The target is a response regulator from Nitrososphaerota.

Target sequence: MPTVLSWYNLDVVATSKKIVSIVDCEIDITELFHYAISTSIQGVSVITFNDPVIALEHFKDNNKNYALVISDLRMPKLNGLELLKKIKQINPSVRTILISAYEIDDDPLFQNYMKQGIINLFVKKPIGLPELCQEVSNQVQDYQSA

Starting binder sequence: MSTAEFSEQLFDKIMSAIEASKDPARRRLLESISRALIEYLRRNGMDELAEKLKREYEEVVRRVN

All structures and binding effects here are model predictions, and experiments might show something different.

## Candidate 1: position 40

The first change is Y to F at position 40, in the binder's second helix. Y40 rests against target I29, L32, F33 and L129 and hydrogen-bonds to the backbone of target I127. Predicted binding is essentially unchanged, so the starting design remains the template, the best design so far. F40 loses the hydrogen bond and the I29 contact but keeps the others, suggesting that the ring matters more than its hydroxyl.

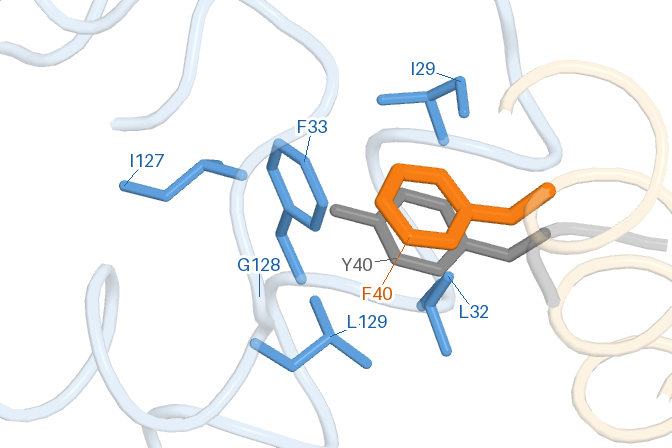
Y to F at position 40, with the old side chain gray, the new one orange, and target residues, including L32, F33 and I127, blue. Dashes in these pictures mark polar contacts in a single prediction; a bond that most other predictions lack is treated as absent in the text.

## Candidate 2: positions 6 and 14

The first helix takes two changes, F to L at position 6 and I to E at position 14. F6 touches target L129 and P130, and I14 touches target Y35. The pair is far inferior by the score. No reliable pose emerges, and either the lost ring or the new charge at a nonpolar contact could be responsible.

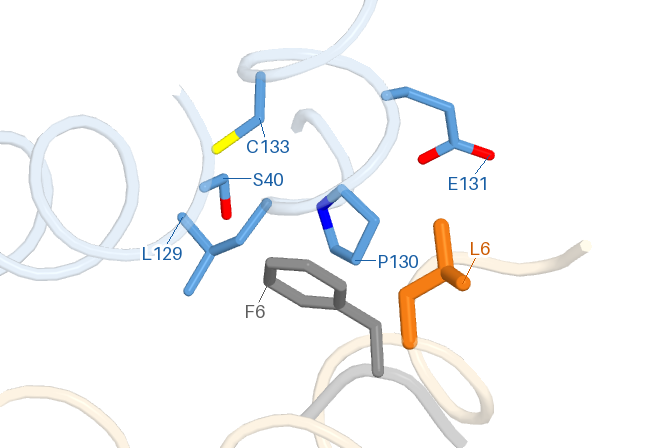
F to L at position 6, near target L129, P130 and C133.

## Candidate 3: position 40

Changing Y to R at position 40 replaces the ring lying among target I29, L32, F33 and L129. This candidate is predicted to bind more weakly than the template. Its placement is uncertain, but a charged group probably suits these hydrophobic neighbors poorly.

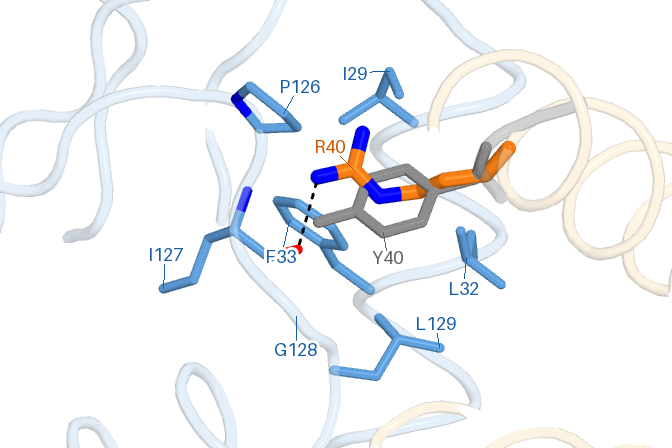
Y to R at position 40, among target I29, L32, F33 and L129.

## Candidate 4: position 40

Y to V at position 40 offers the same hydrophobic cluster a short, branched side chain. The change is computed to be unfavorable. There is no dependable pose to inspect, though valine plausibly cannot reach as far as a ring does.

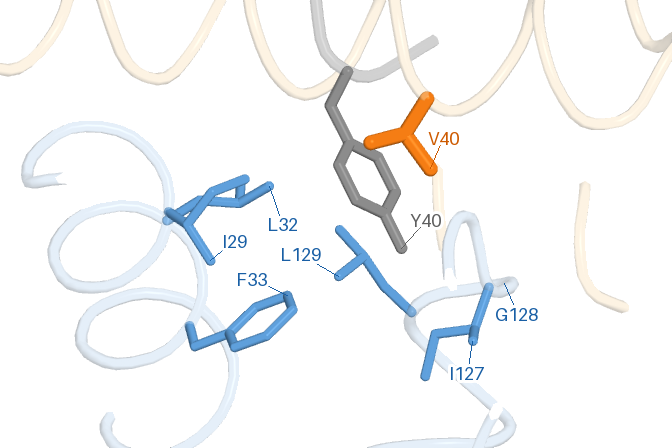
Y to V at position 40, with target I29, L32, F33 and L129.

## Candidate 5: positions 33 and 36

This candidate combines I to F at position 33 with A to G at position 36. In the template, I33 meets target L32 and Y35, and A36 meets target D28. The result is inferior by the score, and its binding mode is unresolved. Phenylalanine may crowd the site, or glycine may loosen the second helix.

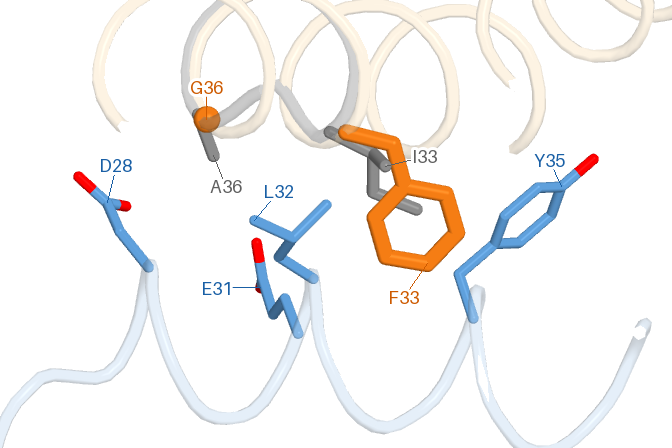
I to F at position 33 and A to G at position 36, laid onto the template's pose beside target D28, E31, L32 and Y35.

## Candidate 6: positions 6 and 40

F to L at position 6 and Y to M at position 40 replace two rings that both touch target L129. Weaker binding is predicted, with no trustworthy pose. Both replacements are hydrophobic, which hints that shape also matters at one or both sites.

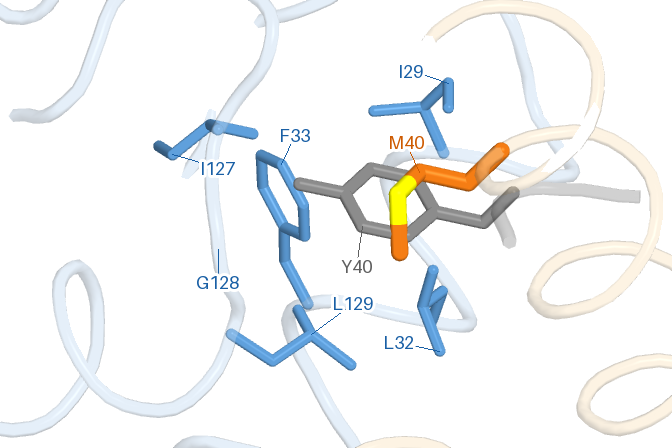
Y to M at position 40, near target L32, F33 and L129.

## Candidate 7: positions 10 and 40

Here L to F at position 10 accompanies Y to F at position 40. L10, in the first helix, lies against target Y35 and A36, while Y40 occupies the hydrophobic cluster. The combination is computed to be strongly unfavorable and cannot be placed reliably. Since F40 alone is tolerated, F10 is the likely cause, perhaps through excess bulk.

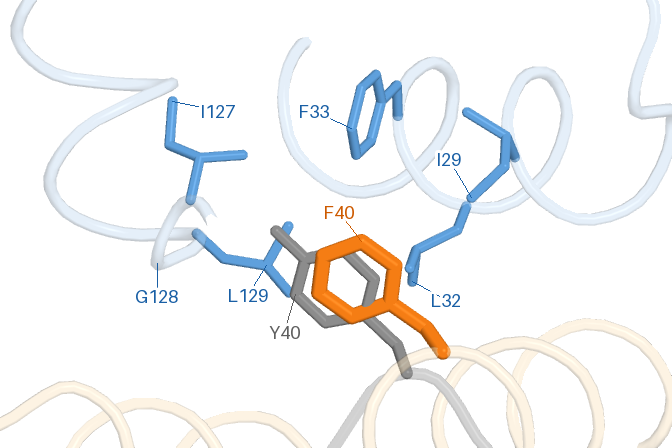
Y to F at position 40, beside target I29, L32, F33 and L129.

## Candidate 8: position 32

S to R at position 32 alters a second-helix residue that hydrogen-bonds to target E31. The candidate is predicted to bind much more tightly and becomes the template. R32 forms a salt bridge with E31, and binder L30 gains contact with target Y35. A long, positive side chain probably complements the glutamate better than serine can.

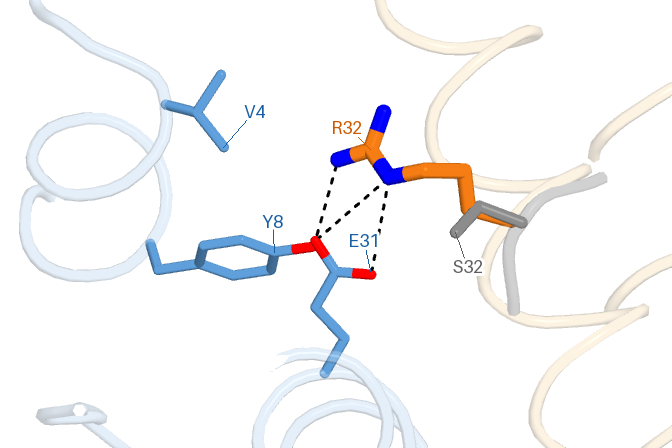
S to R at position 32, with target V4, Y8 and E31.

## Candidate 9: position 14

I to L at position 14 reshapes a side chain touching target Y35. It is superior by the score, so L14 joins R32 in the template. Leucine still touches Y35, while binder L30 no longer does. These contacts do not explain the gain, although leucine's greater preference for helices may contribute.

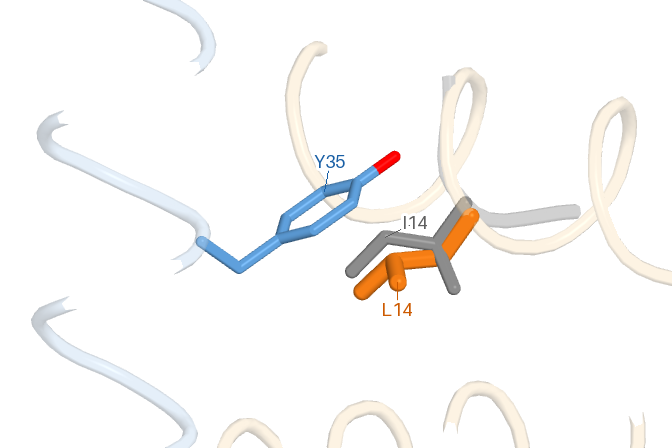
I to L at position 14, against target Y35.

## Candidate 10: positions 1 and 44

M to Y at position 1 comes with N to S at position 44. M1, at the binder's tip, only grazes target P130, and N44, in the second helix, contacts target P126. The candidate is about level by the score, and the template stands. Both new residues keep the old contacts, apparently adding little.

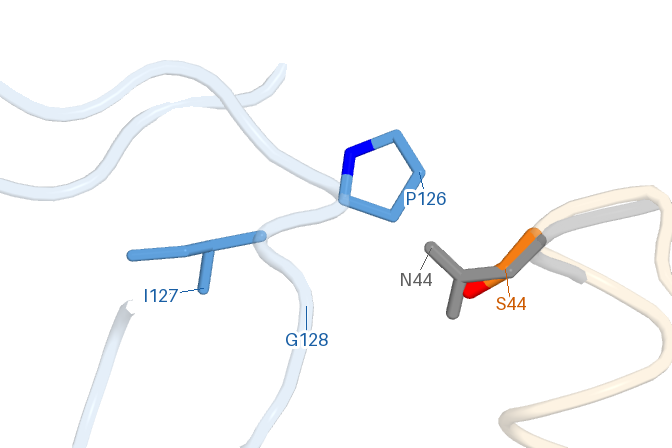
N to S at position 44, beside target P126, I127 and G128.

## Candidate 11: position 36

A to K at position 36 lengthens a small side chain that sits against target D28. Binding is predicted to be much weaker. K36 keeps that contact and even forms a salt bridge with D28, so the contacts do not account for the loss. A modelled charge pair evidently does not guarantee a benefit.

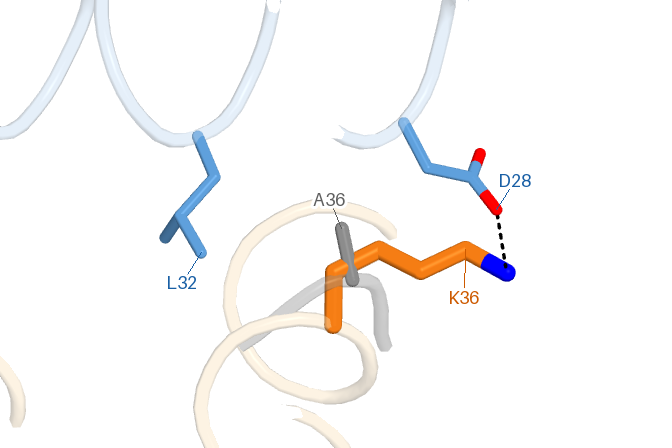
A to K at position 36, near target D28 and L32.

## Candidate 12: position 40

Y to A at position 40 leaves a methyl group where the ring meets target I29, L32, F33 and L129. The change is computed to be highly unfavorable. A40 touches only target P126. Binder T3 and F6 gain contacts with target I127 and C133, respectively, but these seem unable to make up for the vacated cluster.

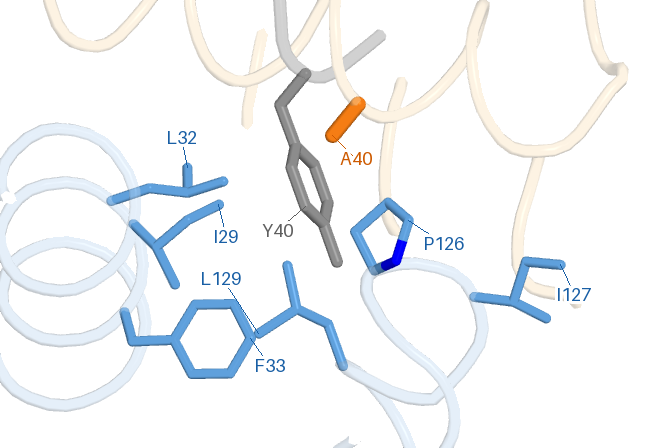
Y to A at position 40, with target L32, F33, P126 and L129.

## Candidate 13: position 6

F to V at position 6 replaces the ring resting on target L129 and P130. By the score, this candidate is far inferior to the template. V6 retains P130 but loses L129, probably because it is too short to span both.

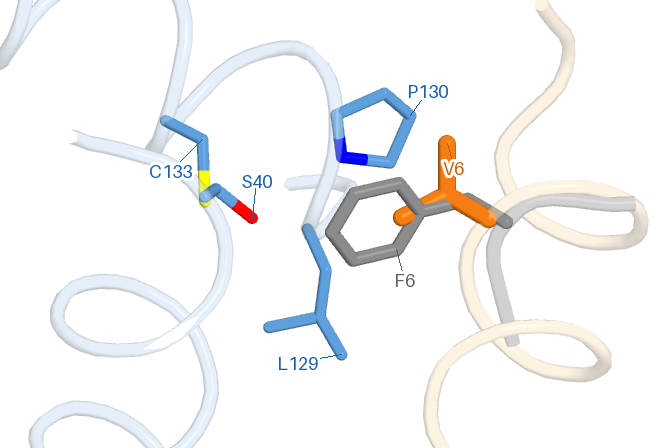
F to V at position 6, near target S40, L129, P130 and C133.

## Candidate 14: position 6

F to M at position 6 puts a flexible chain in place of the same ring on target L129 and P130. The candidate is predicted to bind much more weakly. M6 reaches both residues and target C133 as well, so reach alone is no explanation. Together with the valine result, this suggests a preference for a flat, rigid ring.

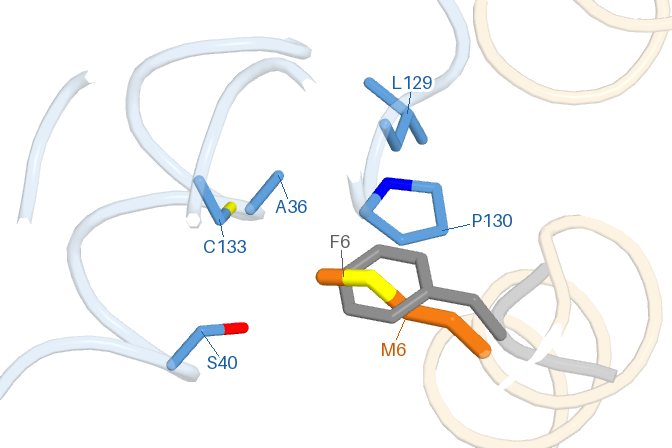
F to M at position 6, with target A36, L129, P130 and C133.

## Candidate 15: positions 36 and 43

A to K at position 36 is paired with R to Y at position 43, also in the second helix. Binder A36 touches target D28, and R43 forms a salt bridge with target E26. Predicted binding is about equal to that of the template, which is retained. K36 now pairs with E26 and lies along target D28, I29 and L32, while Y43 meets target K125 and P126. Y43 thus appears to offset the cost of K36, possibly by removing a nearby positive charge that competes for E26.

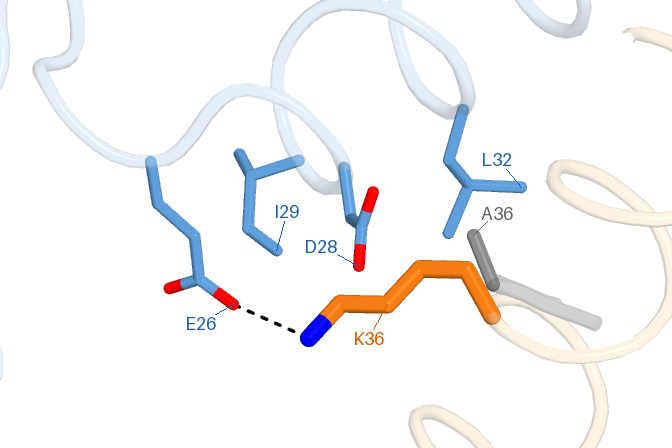
A to K at position 36, among target E26, D28, I29 and L32.

## Candidate 16: positions 26 and 44

R to E at position 26 and N to L at position 44 alter opposite ends of the second helix. R26 touches target W7, and N44 touches target P126. The pair is computed to be favorable, and both changes enter the template. Binder E26 contacts target T3 and L5 and hydrogen-bonds to the backbone of target V4, while L44 covers target P126 and G128. Either the new hydrogen bond or the broader packing could help, but the two changes are not tested separately.

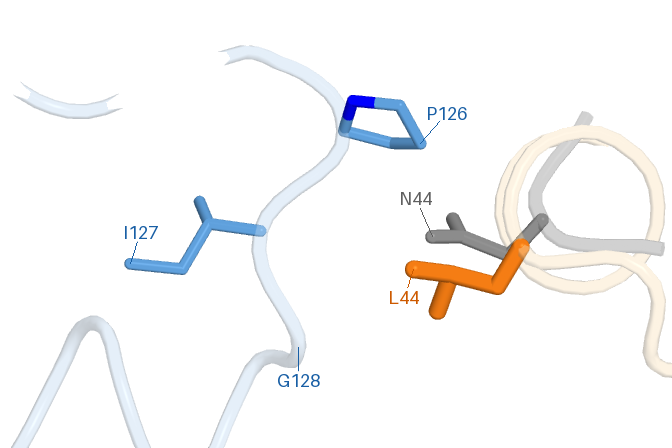
N to L at position 44, beside target P126, I127 and G128.

## Candidate 17: position 33

I to K at position 33 replaces a side chain nestled against target E31, L32 and Y35. The candidate is inferior by the score and is set aside. K33 keeps only Y35, and binder E26 loses its hydrogen bond to target V4. The site seems to prefer compact nonpolar packing, even with a glutamate nearby.

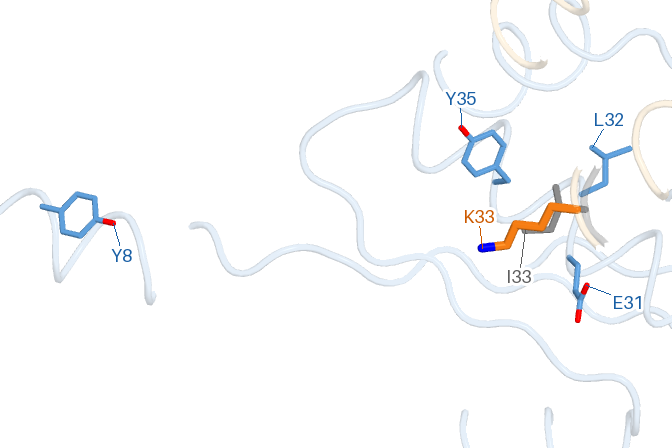
I to K at position 33, with target Y8, E31, L32 and Y35.

## What the predictions favor

The best design is candidate 16, which carries L14, E26, R32 and L44. It has a confidently modelled interface and is predicted to bind much more tightly than the starting design.

Final binder sequence: MSTAEFSEQLFDKLMSAIEASKDPAERRLLERISRALIEYLRRLGMDELAEKLKREYEEVVRRVN

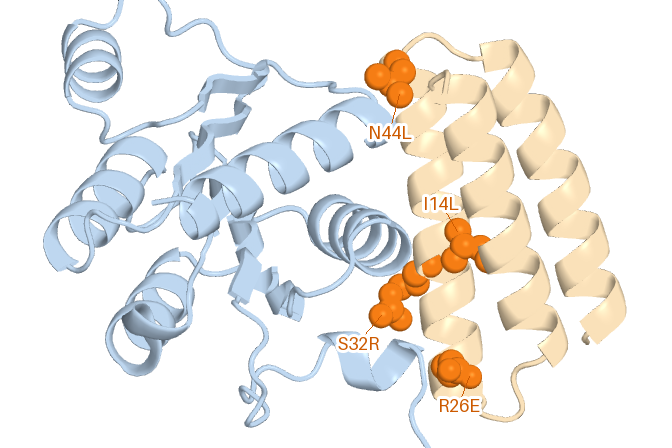
The final complex, with the target pale blue, the binder pale orange, and side chains that differ from the start as orange spheres.

The predictions favor two aromatic anchors on the binder: phenylalanine at position 6 against target L129 and P130, and tyrosine or phenylalanine at position 40 against target L32, F33 and L129. Around target Y35 they favor aliphatic side chains, with leucine at binder positions 10 and 14 and isoleucine at 33. Arginine at binder position 32, opposite target E31, gives the largest single predicted gain. Binder E26 and L44 are favored as a pair, reaching the target's N-terminal segment and its P126 loop.

The predictions argue against non-aromatic replacements for either anchor, lysine at binder position 33, and probably a bulky ring at position 10. Binder position 36 is best left as alanine while R43 pairs with target E26, since lysine there breaks even only in the company of Y43.